The target is a helix-turn-helix transcriptional regulator from Bacteroidota, possibly a single domain of it: MQQENSEELSEREREVLQKIALGKTNKEVANELFISTHTVISHRKNITRKLGIKTVSGLTVYAILNQIISMEDIS

The starting binder is a nanobody: QVQLQESGGGLVQAGGSLRLSCAASGSIYDFLLMGWYRQAPGKEREFVATILDNGLTKYADSVKGRFTISRDNAKNTVYLQMNSLKPEDTAVYYCAVLAIRPDDPDRPFSYWGQGTQVTVSS

Here is the predicted structure of the unmutated complex.
């Protein structure tokens, strides 16, 4: 059974989500992934659309519930 | 800052029950979720259960049907009712909360308790 690609986060989108969920800024995410801030913003828009979640706090909760991050990772 | 105080741990025979409590005190924030983690000797800390501010719950598969998480928002307290305990449940149980700072709502943070020992003998 396969999900459509538009319903599933890409590998790069998962990396971006993980960093957003930890409270990192667009600039921090861009620096850590070696991409432009424009590209980070595009990934954030796609993540928001795919998950239906618009706030950073909501993405953090989602990531914890789905074991993308642990509460131990948050400072 | 927030302080978390766990209580209710102890020694119990297999098949028994315990109820853990964790009371939050200090600065009051919006707690987006409250939860329990556990760590057995020689193992990594693992997720047990969480409850959101709207009452939604999630459990680790190993505890589903045996453990029940609840919260009392008026008391800023989260509970873990543990039934049908097994020796494999032996661990230090940690309370944790995810909160939002009023001045930086885009950077949520966590606080952790000191842990309470649960020992289940066979």
């Amino acid at each position: 059974m396969q999900q459509e690609n538009s319903e599933e986060l890409s590998e790069r989108e998962r990396e971006v989500l993980q960093k957003i969920a930890l409270g990192k800024t667009n600039k921090e995410v861009a620096n850590e992934l070696f991409i432009s801030t424009h590209t980070v913003i595009s990934h954030r828009k796609n993540i928001t659309r795919k998950l239906g979640i618009k706030t950073v706090s909501g993405l953090t909760v989602y990531a914890i519930l789905n074991q993308i991050i642990s509460m131990e990772d948050i400072s | 800052q927030v302080q978390l105080q766990e209580s209710g741990g102890g020694l119990v025979q297999a098949g028994g029950s315990l109820r853990l409590s964790c009371a939050a005190s200090g600065s009051i924030y919006d707690f987006l979720l409250m939860g329990w983690y556990r760590q057995a000797p020689g193992k990594e800390r693992e997720f047990v259960a969480t409850i959101l501010d709207n009452g939604l719950t999630k459990y680790a598969d190993s505890v589903k049907g045996r453990f029940t998480i609840s919260r009392d928002n008026a008391k800023n307290t989260v509970y873990l009712q543990m039934n049908s305990l097994k020796p494999e449940d032996t661990a230090v149980y940690y309370c944790a909360v995810l909160a939002i700072r009023p001045d930086d709502p885009d950077r949520p943070f966590s606080y952790w308790g000191q842990g309470t020992q649960v020992t289940v003998s066979s």

Residues are numbered sequentially along each chain, without an antibody numbering scheme. Every complex here is modelled, and every binding outcome is a prediction drawn from those models, not a measurement.

The site is a largely hydrophobic, helical surface near the target's C-terminus. At the start, the binder's Leu32 and Leu33 in CDR1, Leu52 in CDR2 and Leu98 in CDR3 together cover target Thr60, Val61, Ile64 and Leu65. Target Met71 lies against binder Leu33, Tyr37, Ala96 and Trp112. Binder Arg45 forms a salt bridge with target Glu72, and binder Ser110 hydrogen-bonds to the backbone of target Met71 and Ile74.

The first candidate pairs Leu56Tyr in CDR2 with Phe109Glu in CDR3, and the substitutions are predicted to enhance affinity. Binder Leu56 only grazes target Leu65, whereas the longer, flat tyrosine rests against it. Position 109 stays at the fringe of target Ile74, which trades its packing with binder Leu98 for packing with Ser110. Better coverage of a hydrophobic side chain is a plausible explanation, although neither mutation is tested alone. Both are carried forward.

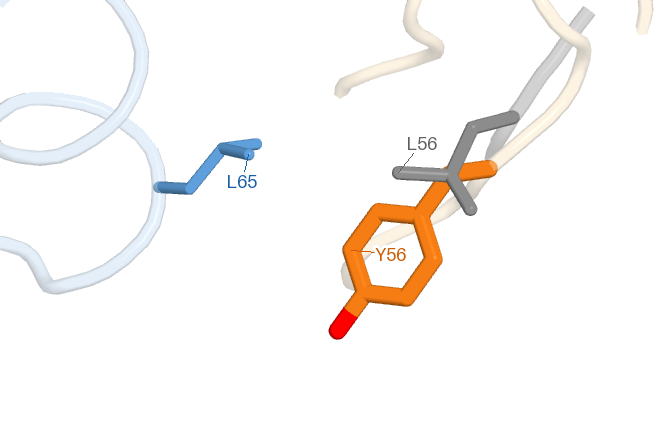
Leu56Tyr beside target Leu65, with the old side chain in gray, the new one in orange and the target in blue. These views use one predicted model apiece and draw its polar contacts as dashes; the description keeps to bonds found in a majority of the models.

After Thr57Ala in CDR2, predicted binding is essentially unchanged. Neither threonine nor alanine makes lasting contact with the target, so the interface has nothing obvious to lose. The best design so far keeps Thr57.

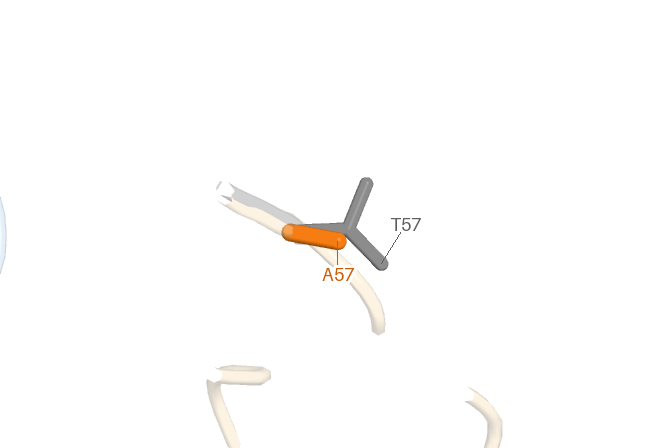
Thr57Ala, with no target residue near enough to draw.

For Ser110Phe in CDR3, the computed call is far worse. Serine fits against target Ile74 while hydrogen-bonding to the target backbone, but with phenylalanine the model finds no reliable binding arrangement. A rigid ring probably needs more room than this close approach allows, and the mutation is dropped.

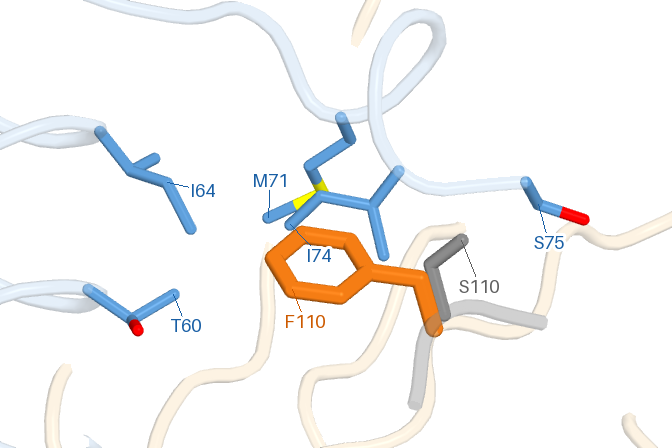
Ser110Phe with target Thr60, Ile64, Met71, Ile74 and Ser75.

Applied to this binder, Ile100Val in CDR3 is predicted to be neutral. Isoleucine merely brushes target Ser57, and the shorter valine has no consistent contact. Such a marginal touch seems to be worth little. Ile100 stays.

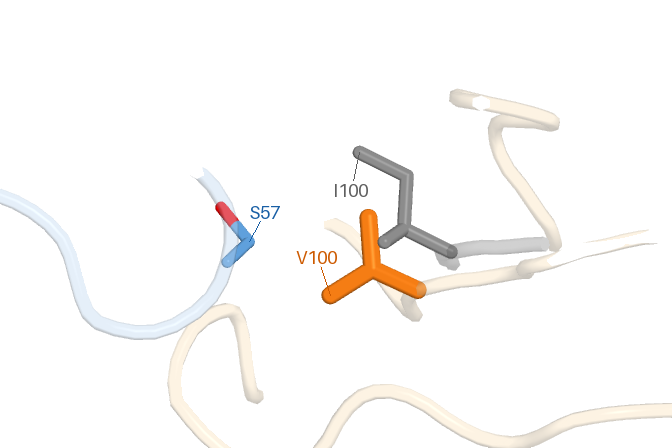
Ile100Val near target Ser57.

The model's verdict on Ser110Arg is reduced binding. Arginine keeps the hydrogen bonds to the target backbone and adds packing on target Met71, but binder Leu33 loses contact with target Val61. The flexible chain may be easier to accommodate than a ring while still disturbing the fit nearby. Serine is retained.

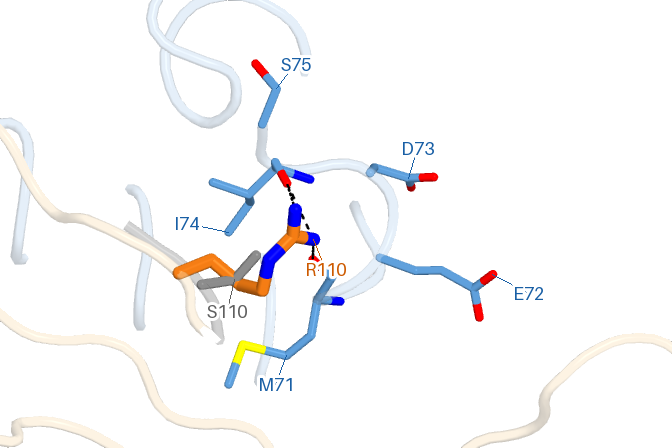
Ser110Arg alongside target residues Met71 through Ser75.

Following Thr50Ala, Leu52Phe and Asn54Asp, all in CDR2, predicted affinity increases over the best design so far. Phe52 keeps leucine's contact with target Val61 and also reaches target Met1. Asp54 hydrogen-bonds to the backbone of that methionine, where asparagine had no stable partner, while Ala50 remains peripheral. Elsewhere, binder Phe47 now meets target Gln67, and binder Ser110 packs on target Met71. Engaging the target's N-terminus may help, but the credit cannot be divided among the mutations. All three are kept.

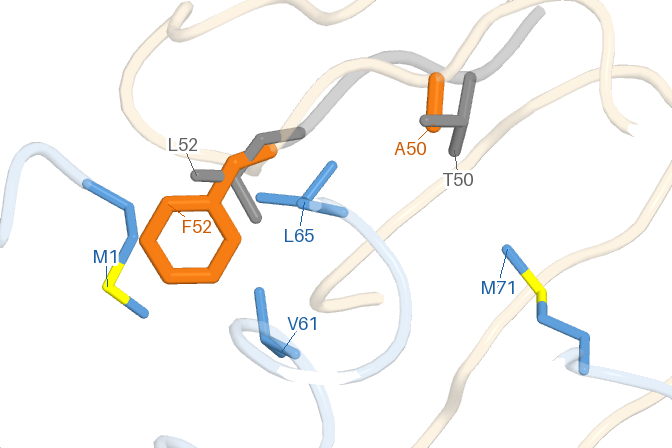
Leu52Phe and Thr50Ala with target Met1, Val61, Leu65 and Met71.

Tried again on this updated design, the Thr57Ala substitution is predicted to enhance affinity. Position 57 still makes no lasting contact, but the neighboring binder Lys58 gains a hydrogen bond to target Asn66. Removing the branched threonine may let the remodelled CDR2 settle differently, which would explain why the same mutation was neutral earlier. Ala57 joins the best design so far.

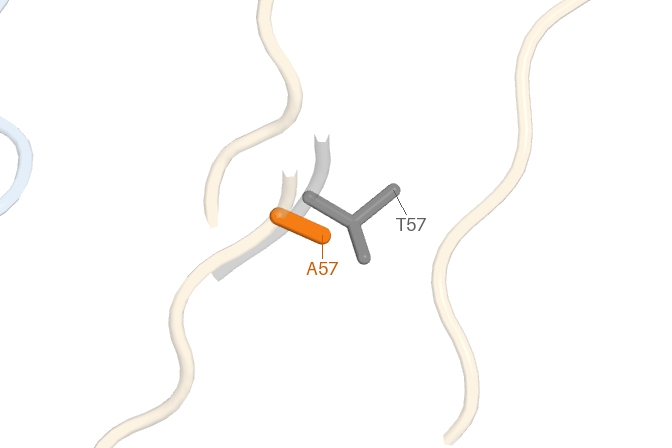
Thr57Ala in the updated design, with no target residue within drawing range.

With Ile28Thr in CDR1 and Asp103Ser in CDR3, computed binding stays about the same. Neither position engages the target before or after, so losing a hydrophobic group and a charge here appears to matter little. The pair is not adopted.

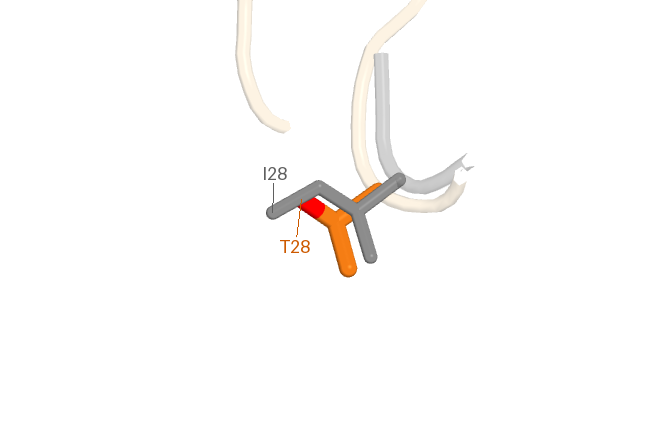
Ile28Thr, with no target residue close enough to show.

For Leu33Ile in CDR1, the predicted call is worse. Leucine touches target Val61, Ile64, Leu65 and Met71. Isoleucine no longer reaches Met71, and the hydrogen bond from binder Lys58 to target Asn66 also disappears. The two side chains are isomers, but isoleucine branches closer to the backbone, which suggests that shape matters here as well as hydrophobicity. Leu33 stays.

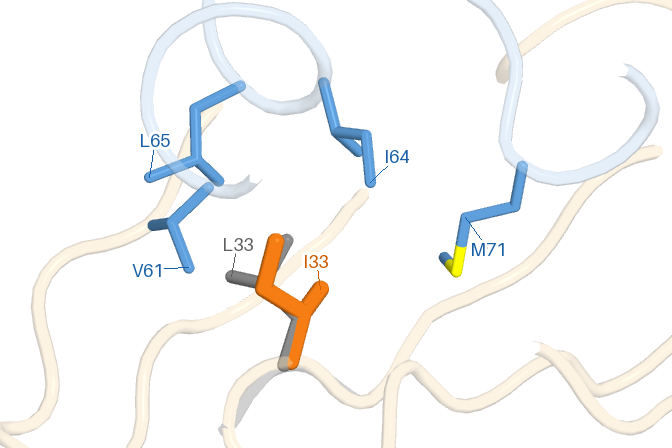
Leu33Ile among target Val61, Ile64, Leu65 and Met71.

At the same position, Leu33Asp is predicted to be strongly detrimental. No credible complex emerges. Taking leucine's place would mean stripping water from a carboxylate and burying it among nonpolar target side chains, a likely reason for the large loss. The mutation is rejected.

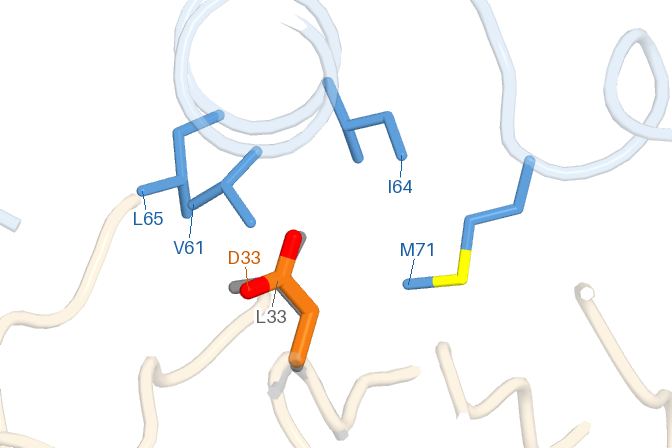
Leu33Asp laid onto the earlier design's pose, with target Val61, Ile64, Leu65 and Met71.

The computed verdict on Asp30Ile in CDR1 with Pro102Arg in CDR3 is unchanged binding. These are large chemical changes, yet neither the old nor the new residues hold any contact with the target. Belonging to a CDR does not by itself put a residue in the interface. The best design so far stands.

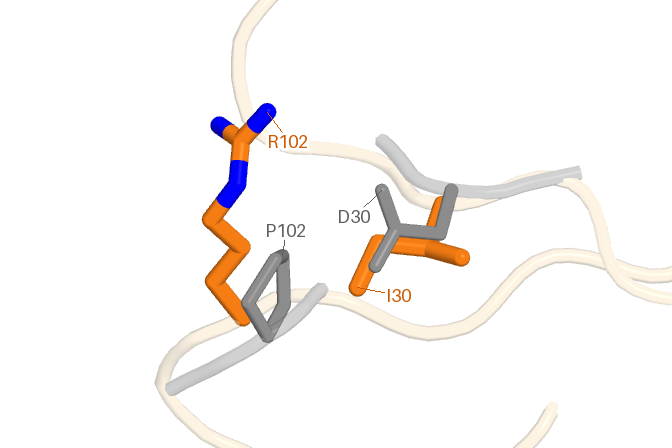
Asp30Ile and Pro102Arg, with no target residue near enough to appear.

Following Asp54Ile in CDR2 with Ala96Ile and Ser110Trp in CDR3, predicted affinity falls sharply. Ile54 lacks aspartate's hydrogen bond to target Met1, and Ile96 gives up alanine's packing on target Met71. Trp110 reaches target Ile64 but loses the hydrogen bonds to the target backbone. The binder shifts, gaining contacts through Leu32 and Phe52 while its Leu33 leaves target Val61 and Leu65 and its Phe47 leaves target Gln67. Added bulk near target Met71 may force this movement, though no single mutation can be blamed. None is kept.

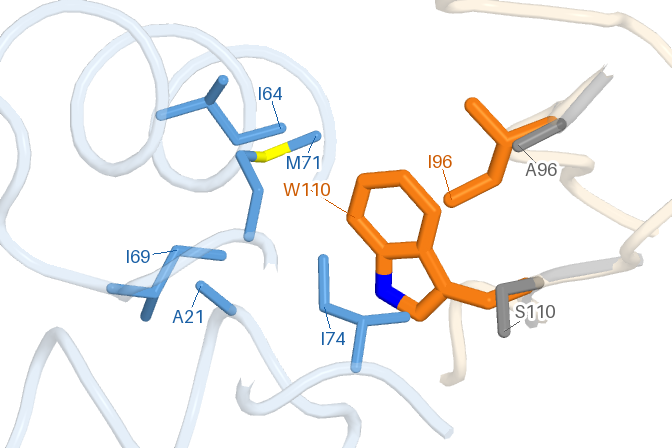
Ser110Trp and Ala96Ile, with the old binder laid onto the new pose, beside target Ala21, Ile64, Ile69, Met71 and Ile74.

The Tyr56Phe substitution in CDR2 is predicted to be neutral for affinity. Tyrosine lies against target Met1, Gln2 and Leu65, while phenylalanine retains only Leu65. This suggests that the ring's contact with Leu65 matters more than the hydroxyl or this residue's reach to the N-terminus. Tyr56 remains.

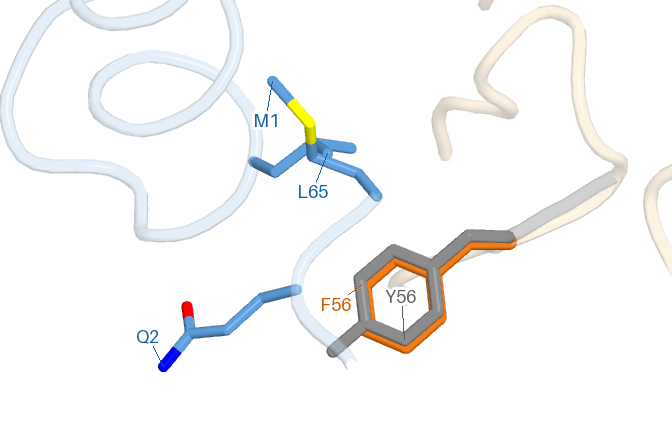
Tyr56Phe with target Met1, Gln2 and Leu65.

After Leu32Val in CDR1 with Phe52Trp and Tyr56Ser in CDR2, modelled binding is greatly reduced. The shorter Val32 hardly reaches target Val61, and Ser56 loses the contacts tyrosine made, while Trp52 has the same partners as phenylalanine. Binder Lys58 also loses its bond to target Asn66, and binder Leu98 its contact with target Val61. Thinner hydrophobic coverage is a reasonable explanation, but crowding by tryptophan cannot be excluded. The set is discarded.

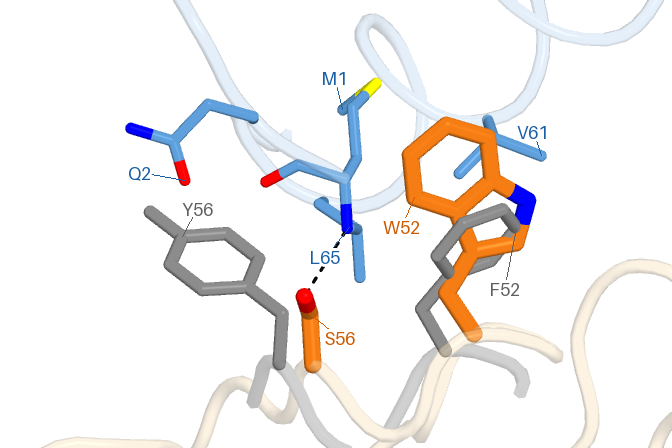
Phe52Trp and Tyr56Ser with target Met1, Gln2, Val61 and Leu65.

For Leu33Asp, Tyr56Asn and Ser110Arg, spread over all three CDRs, the computed call is far worse. The model cannot place the binder with confidence. Asp33 alone had that effect and Arg110 was also unfavorable, so this candidate says little about replacing the ring at 56 with asparagine. Nothing is carried forward.

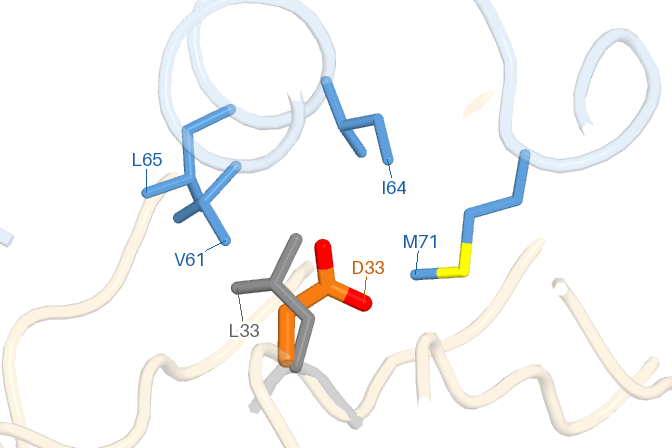
Leu33Asp from this candidate, overlaid on the earlier pose with target Val61, Ile64, Leu65 and Met71.

Applied together, Ala50Leu in CDR2 and Ser110Tyr in CDR3 are predicted to be highly detrimental. Alanine sits just at the edge of target Leu65 and Met71 and serine hugs the target backbone, but enlarging both leaves no dependable docked structure. This echoes Ser110Phe, so the ring may be enough to explain it, and Leu50's own effect is unknown. Both are dropped.

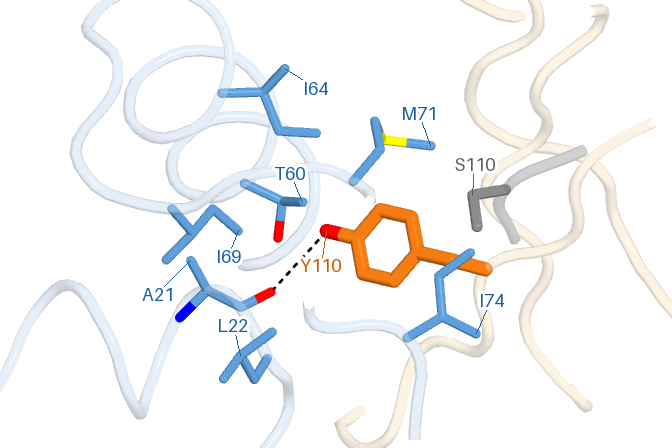
Ser110Tyr with target Ala21, Leu22, Thr60, Ile64, Ile69, Met71 and Ile74.

The predicted verdict on Leu32Asn in CDR1, Lys58Arg in CDR2 and Pro108Asn in CDR3 is much weaker binding. Arg58 preserves lysine's contacts, and Asn108 adds a hydrogen bond to target Thr60 and packing on target Ser57. However, Asn32 only skims target Val61, binder Leu98 loses target Thr60 and Val61, and binder Ser110 no longer packs on target Met71. The new polar contact apparently cannot offset the lost packing, and removing proline may also loosen the loop. None of these is adopted.

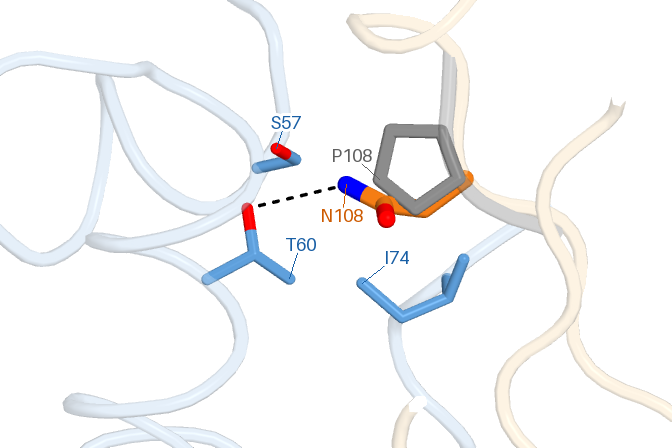
Pro108Asn with target Ser57, Thr60 and Ile74.

The best design overall carries Thr50Ala, Leu52Phe, Asn54Asp, Leu56Tyr, Thr57Ala and Phe109Glu. It is predicted to bind far better than the starting nanobody, with moderate confidence in the modelled interface.

Its sequence is: QVQLQESGGGLVQAGGSLRLSCAASGSIYDFLLMGWYRQAPGKEREFVAAIFDDGYAKYADSVKGRFTISRDNAKNTVYLQMNSLKPEDTAVYYCAVLAIRPDDPDRPESYWGQGTQVTVSS

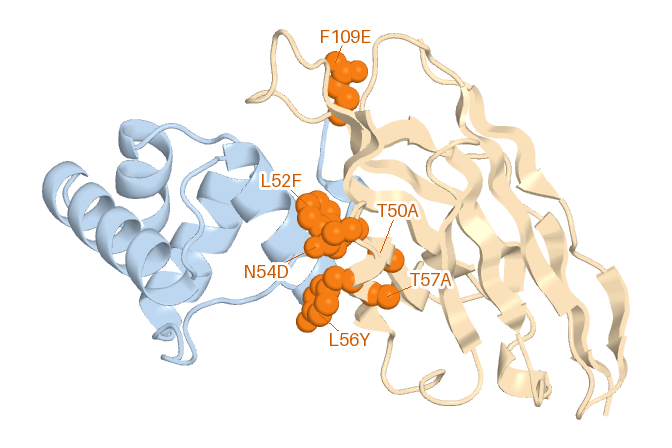
The final complex, with the target in pale blue, the binder in pale orange and side chains that differ from the start as orange spheres.

For this target, the predictions favor close hydrophobic coverage of its Val61, Ile64, Leu65 and Met71. On the binder, that means leucine specifically at 33, supported by Leu32 and Leu98, and a small serine at 110 against the backbone of target Met71 and Ile74. In CDR2 they favor tyrosine or phenylalanine at 56, the combination of Ala50, Phe52 and Asp54, and, in that setting, Ala57 beside a Lys58 that bonds to target Asn66. Binder Tyr37, Arg45 and Trp112 hold target Met71 and Glu72 in the model, though they are never varied.

The predictions disfavor a charge or early branching at binder position 33 and bulky side chains at 110. Less certainly, because the evidence comes from combined mutations, they also disfavor enlarging 50 or 96 and shrinking 32 or 56. The changes tried at binder positions 28, 30, 100, 102 and 103, at or beyond the edge of the interface, offer no predicted gain.